Side-chain changes in a minibinder for a DUF2087 protein

The target is a DUF2087 domain-containing protein from Promicromonosporaceae.

Target sequence: MTGQQSSGDPRRFLDEGRLRRSPRRWRDKQAVTRYLATLAMPHLLEPLTERELTDRLADLADDPVGLRRAMVDLGLVSRTRDGAEYWRTERTEHDETSDAAATAQRVLGEDR

Starting binder: SPLEESIATLASIYKEYGSPEIVYANFQIIIKKQRKAYGRQGKMDEFVDFDENLFKALRRLLAQ

Predicted structure:
């Protein structure tokens, strides 16, 4: 089942490519946040400083700090305790699929 | 410890497959499972340290 599939196209919440305010519904907030995290951090596990990430999010949202927090709260993005580095730790439906990534998932299994 | 076991798992995967992409994908699987496990125990503050330390260990492993 493709239960991870977003509810509709998350771009419908954007005004000229910008998120003006957070969607009211939780599923919509998750969908748009996953999309924007992938746009701002297209390379999984590539660390950015807090400033670098926030600057990118400022191009995508009126509340970039709030969006950054949502990305962390949802488990999409990790950070050091001192906030020195942020990295996207979760693959989304907006990433390219590669054969190596598919093979690697089979090594560990999804449930442990 | 869960951290030491996770580091050993990623090192074993790297030795077997020789692919940073495969190690990255398995790192993500470990993080997702451990985040859920720490959350169930009410230990999300401890998860922050696990997450950071495993990421640092991953970077060291792949720098070899």
């Amino acid at each position: 089942m493709t239960g991870q599939q977003s509810s509709g196209d998350p771009r419908r919440f954007l005004d000229e490519g910008r998120l003006r305010r957070s969607p009211r519904r939780w599923r919509d907030k998750q969908a748009v946040t996953r999309y924007l995290a992938t746009l701002a951090m297209p390379h999984l596990l590539e660390p950015l400083t807090e400033r670098e990430l926030t600057d990118r999010l400022a191009d995508l949202a009126d509340d970039p700090v709030g969006l950054r927090r949502a990305m962390v709260d949802l488990g999409l993005v990790s950070r050091t305790r001192d906030g020195a580095e942020y990295w996207r730790t979760e693959r989304t439906e907006h990433d390219e699929t590669s054969d190596a990534a598919a093979t690697a998932q089979r090594v560990l299994g999804e449930d442990r | 410890s869960p951290l030491e076991e996770s580091i050993a798992t990623l090192a074993s995967i790297y030795k077997e497959y020789g692919s940073p992409e495969i190690v990255y994908a398995n790192f993500q699987i470990i993080i997702k499972k451990q985040r859920k496990a720490y959350g169930r125990q009410g230990k999300m503050d401890e998860f922050v340290d696990f997450d950071e330390n495993l990421f640092k260990a991953l970077r060291r492993l792949l720098a070899q």

All structures and binding effects described here are computed predictions, not measurements.

Glu21, in the binder's second helix, rests against the target's Ala100. What happens when E21T puts a short, neutral threonine there?

Result: The candidate ranks far lower, and the starting design remains the current lead. Thr21 hydrogen-bonds to target Glu85 through both backbone and side chain, but the binder sits in a different pose, apparently a less favorable one.

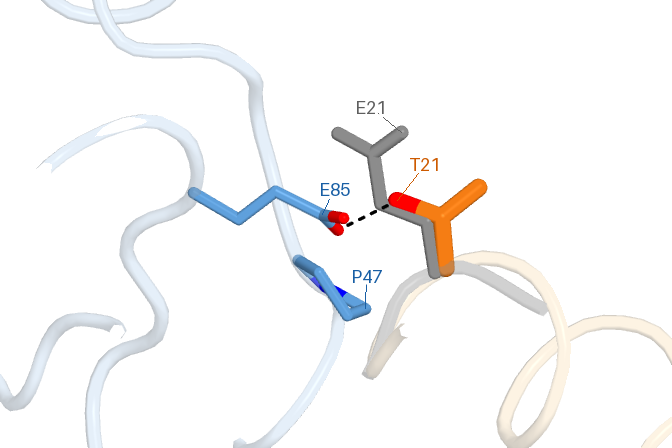
E21T with target Pro47 and Glu85; close-ups show the old side chain in gray, the new in orange and target residues in blue. Dashes in these pictures mark polar contacts in a single prediction; only those that persist from model to model count as bonds in the text.

On the same helix, Gln28 touches target Leu44 and hydrogen-bonds to the backbone of Thr89. How does the nonpolar replacement Q28L fare?

Result: It is predicted to boost binding and becomes the current lead. Leu28 only grazes Thr89, so its contacts do not readily explain the gain.

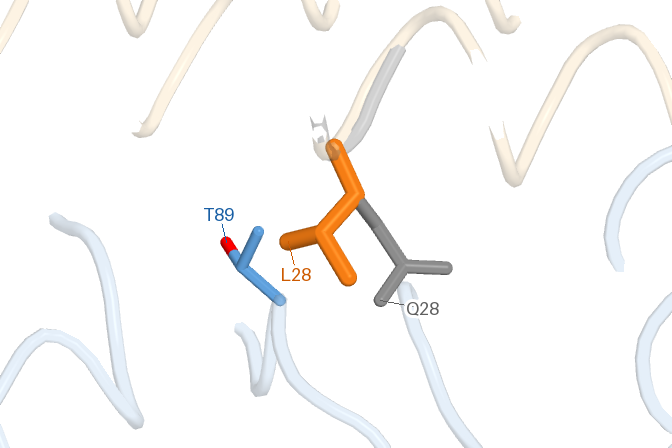
Q28L beside target Thr89.

Asp45, in the binder's third helix, lies against target Arg81, forming a salt bridge and a backbone hydrogen bond. What does a large aromatic ring do here, in D45W?

Result: The candidate ranks far lower and is dropped. Trp45 still touches Arg81, but both polar interactions disappear and the pose shifts. The charge pair probably helps hold the binder in position.

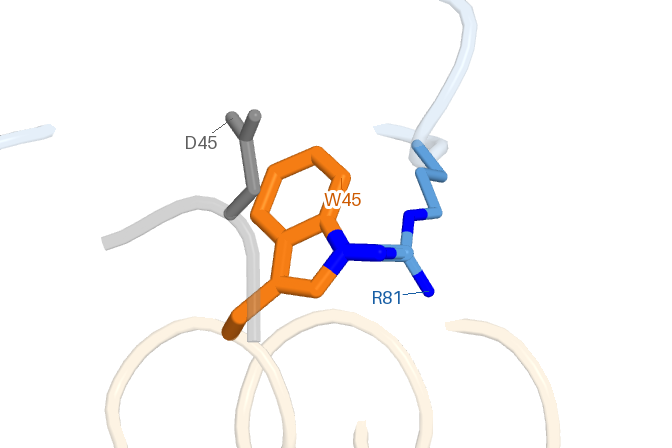
D45W beside target Arg81.

Lys33, in the binder's second helix, has no lasting contact with the target. Does K33R make a difference?

Result: The ranking is about the same, and lysine stays. Arg33 hydrogen-bonds to the target backbone at Leu108 and Gly109, and binder Leu28 gains contact with target Leu44. The cost of immobilizing a flexible side chain may offset these additions.

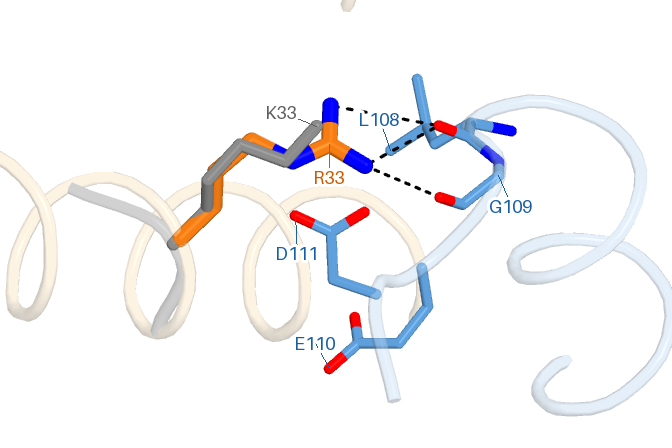
K33R with target Leu108, Gly109, Glu110 and Asp111.

The binder's third helix hydrogen-bonds through Asp51 to Ser78, on a target strand. What follows from D51M?

Result: It is predicted to diminish binding sharply and is discarded. The binder can no longer be placed reliably on the target. Methionine is a poor substitute for a carboxylate as a hydrogen-bond acceptor, so a polar anchor may have been lost.

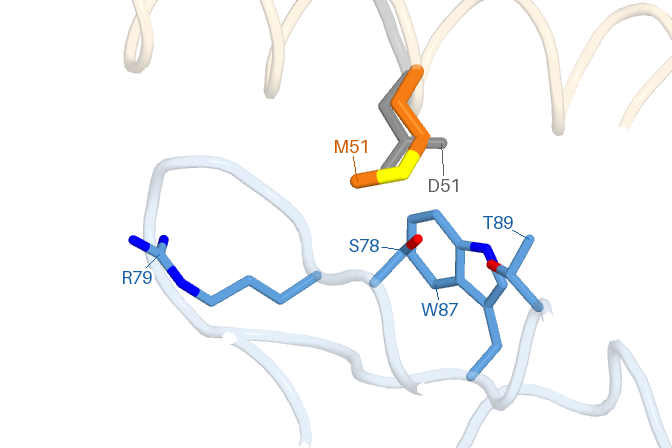
D51M overlaid on the earlier pose, with target Ser78, Arg79, Trp87 and Thr89.

Tyr24, in the binder's second helix, lies against target loop residues Leu44, Leu45 and Arg91, and hydrogen-bonds to the backbone of Thr89 and Arg91. Where does Y24K rank?

Result: It ranks higher and becomes the current lead. Lys24 keeps only the Leu45 contact, but binder Tyr17 now reaches target Thr103, and binder Ile22 meets target Ala100 and Thr103. Removing the ring may let the binder settle against that target helix.

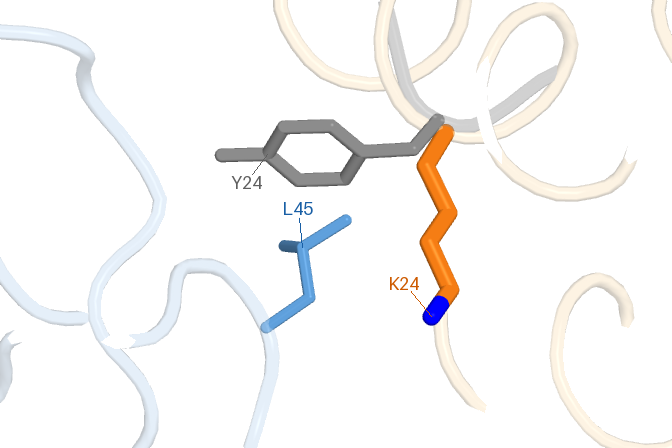
Y24K beside target Leu45.

In the binder's first helix, Ile13 leans on target Val107. Does moving the side chain's branch point, with I13L, matter?

Result: Predicted binding is essentially unchanged, so isoleucine stays. Leu13 only brushes Val107, and binder Tyr17 loses target Thr103, suggesting that this patch tolerates somewhat looser packing.

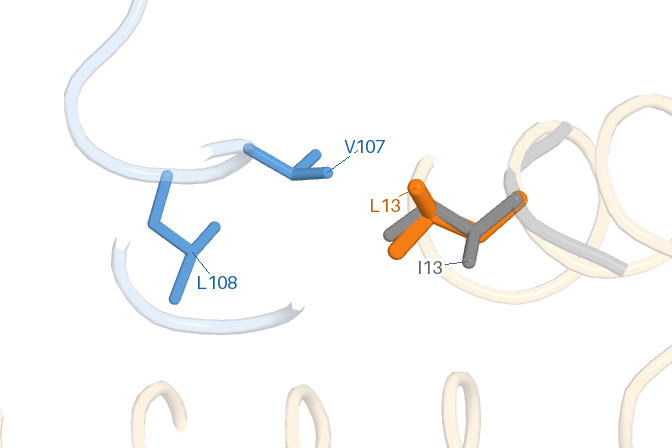
I13L with target Val107 and Leu108.

In the current lead, the binder's Leu28 nestles among target Leu44, Leu45 and Thr89. What comes of enlarging it with L28Y?

Result: The candidate ranks lower, and leucine is kept. Tyr28 touches target Thr89 and Glu90 but neither leucine, and binder Ala25 loses target Ala100. This site seems to suit a compact nonpolar group better than a bulky ring or the original polar glutamine.

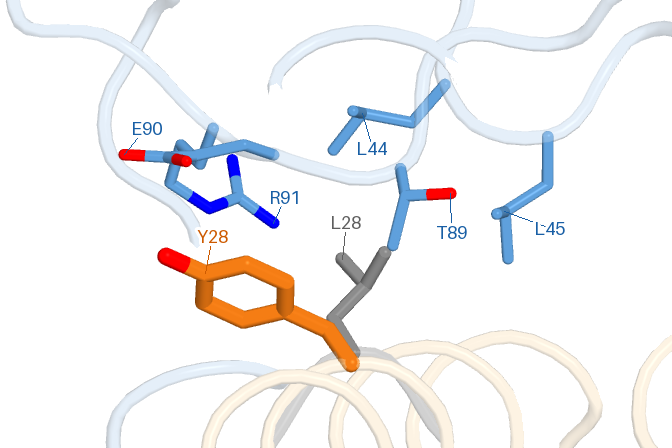
L28Y with target Leu44, Leu45, Thr89, Glu90 and Arg91.

The binder's Lys33 now sits near target Arg112, another positive charge. How does K33R do in this setting?

Result: It ranks about level and is not adopted. Arg33 rests on target Leu108 and hydrogen-bonds to its backbone. It keeps the positive charge, however, so any repulsion from Arg112 may persist.

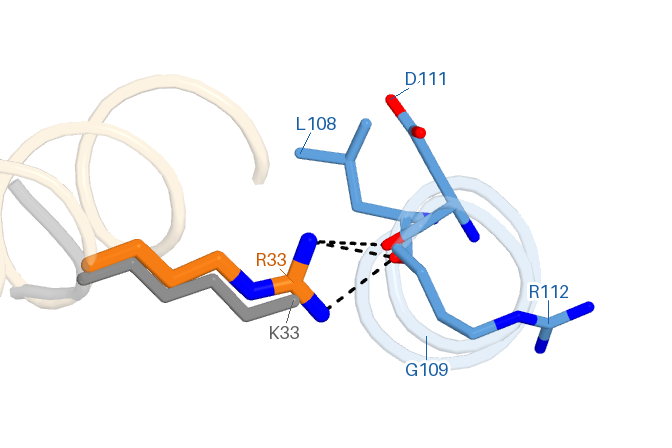
K33R with target Leu108, Gly109, Asp111 and Arg112.

Tyr17, in the binder's first helix, covers target Thr103 and Val107. What is the effect of removing its hydroxyl with Y17F?

Result: Predicted binding holds steady, and tyrosine remains. Phe17 touches the same residues, which suggests that the ring does the packing with little help from the hydroxyl.

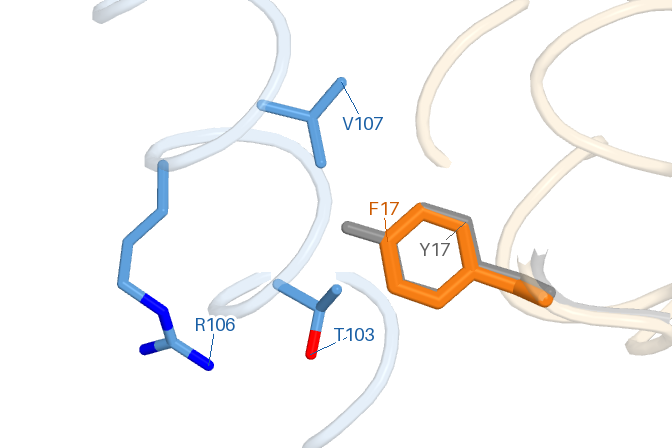
Y17F with target Thr103, Arg106 and Val107.

Val48, in the binder's third helix, sits against target Arg81. How does the larger side chain of V48Y compare?

Result: The two rank about equally, and valine stays. Tyr48 makes only glancing contact with Arg81, so its extra surface apparently goes unused.

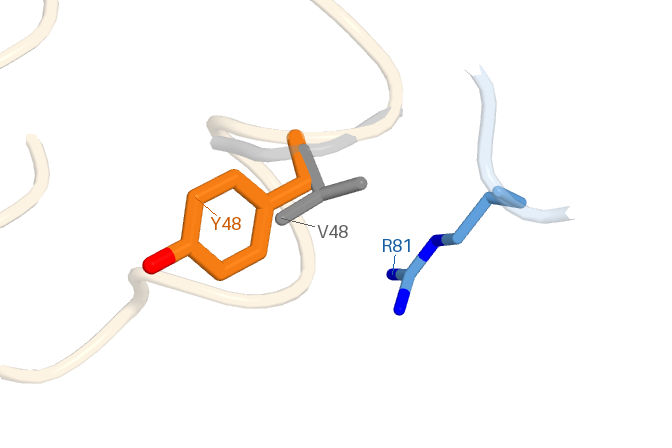
V48Y beside target Arg81.

Gln34, in the binder's second helix, has no consistent partner on the target. What does a negative charge bring, in Q34E?

Result: The ranking hardly moves, and the change is left out. Glu34 finds no regular partner either, which probably explains the indifference.

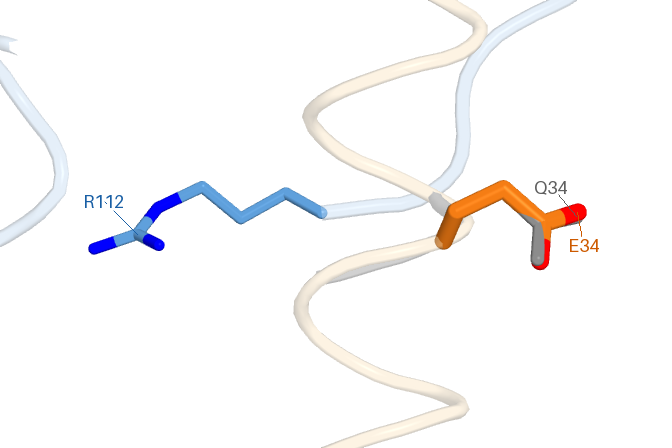
Q34E with target Arg112.

Arg59, in the binder's third helix, forms a salt bridge with target Glu85. What happens when R59L removes the charge?

Result: Predicted binding is much the same, and arginine is retained. Leu59 makes no sustained target contact. The bridge seems to add little, perhaps because water competes for both charges.

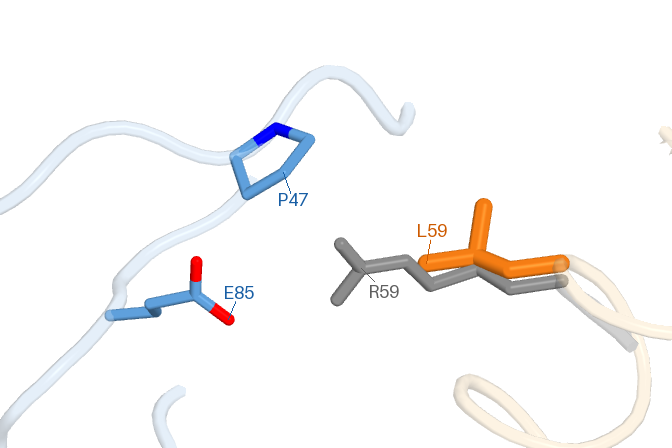
R59L with target Pro47 and Glu85.

Asn26, in the binder's second helix, presses against Ala104 and Leu108 on the target helix. How does trimming it with N26A turn out?

Result: The change is predicted to boost binding and is carried into the current lead. Ala26 touches both residues only lightly, while neighboring binder Ala25 gains contact with target Ala101. Taking a polar amide off this nonpolar surface may let the helices fit more closely.

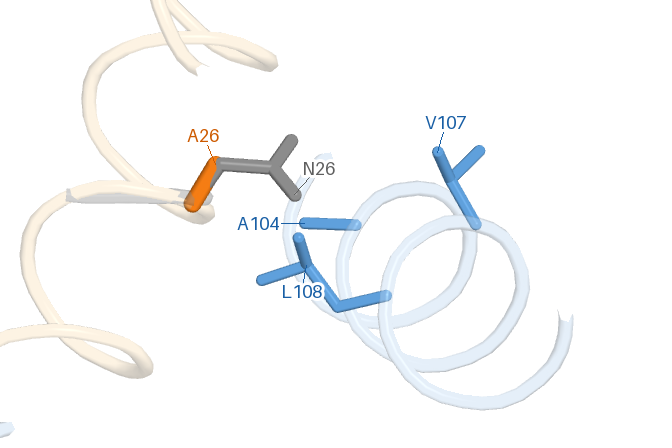
N26A with target Ala104, Val107 and Leu108.

With Ala26 in place, the binder's Leu28 still contacts target Leu44, Leu45 and Thr89. What does L28Y do now?

Result: It again ranks lower and is set aside. Tyr28 meets target Thr89 and Glu90, and binder Ile31 also reaches Thr89, but binder Lys32 loses its salt bridge to Glu90. Both tyrosine candidates pull this position away from the target's leucine pair, a likely shared cause.

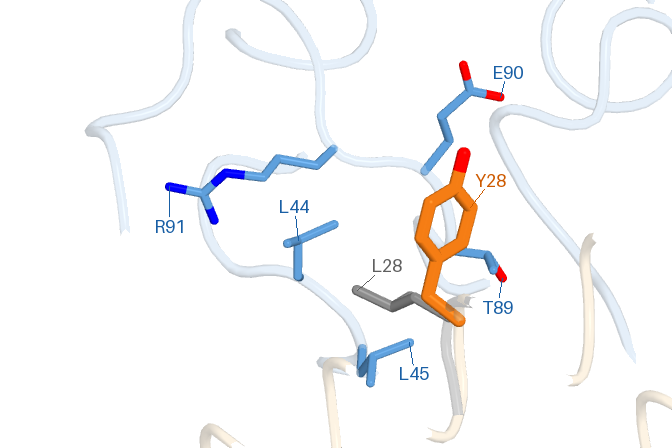
L28Y among target Leu44, Leu45, Thr89, Glu90 and Arg91.

The binder's Val48 still rests on target Arg81. What if V48K places a positive charge there?

Result: The ranking is practically unchanged, and valine is kept. Lys48 only skims Arg81; its flexibility may keep the like charges apart.

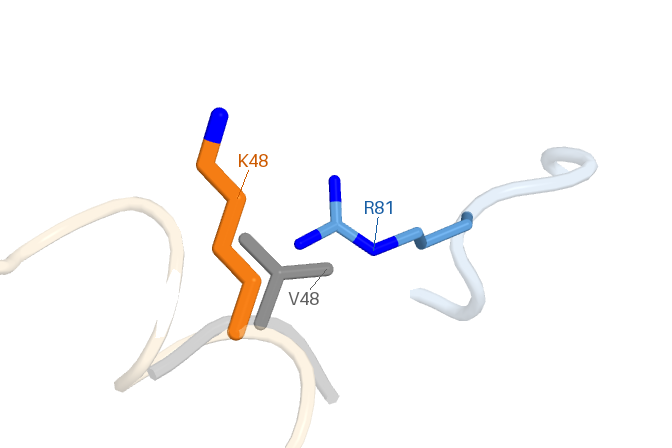
V48K beside target Arg81.

The best design overall combines Q28L, Y24K and N26A. It ranks far higher than the start, and its interface is predicted with confidence.

Final binder: SPLEESIATLASIYKEYGSPEIVKAAFLIIIKKQRKAYGRQGKMDEFVDFDENLFKALRRLLAQ

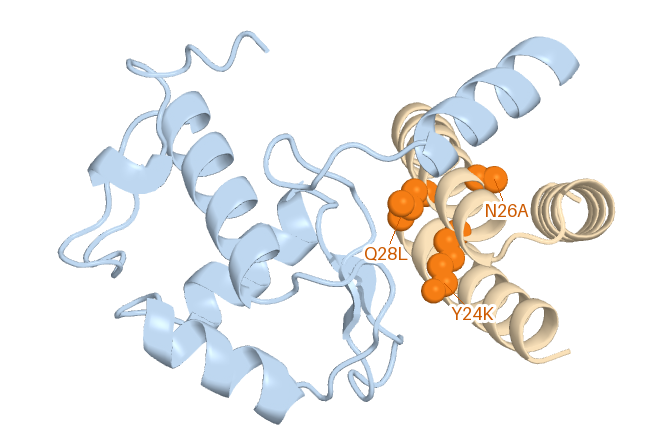
The final complex, with the target in pale blue, the binder in pale orange and side chains that differ from the start as orange spheres.

What, then, does this target want from a binder? Along the target helix from Ala100 to Leu108, the predictions favor a largely nonpolar face, supplied by binder Ile13, Tyr17, Ile22, Ala25 and Ile29, with a small alanine preferred to asparagine at position 26. Beside target Leu44 and Leu45, they favor leucine over glutamine or tyrosine at binder position 28, and lysine over tyrosine at 24. Binder Phe27 and Phe55 also contact Leu45, though neither is varied here.

On the binder's third helix, the predictions favor keeping Asp45 opposite target Arg81 and Asp51 opposite target Ser78. They argue against tryptophan at 45 and methionine at 51, and against replacing binder Glu21 with threonine, all of which disturb the modelled pose. Binder positions 13, 17, 33, 34, 48 and 59 accept the changes tried without clear gain. Overall, the predictions favor preserving those two aspartates and fitting modest nonpolar side chains to the target's nonpolar patches over adding bulk or extra hydrogen bonds.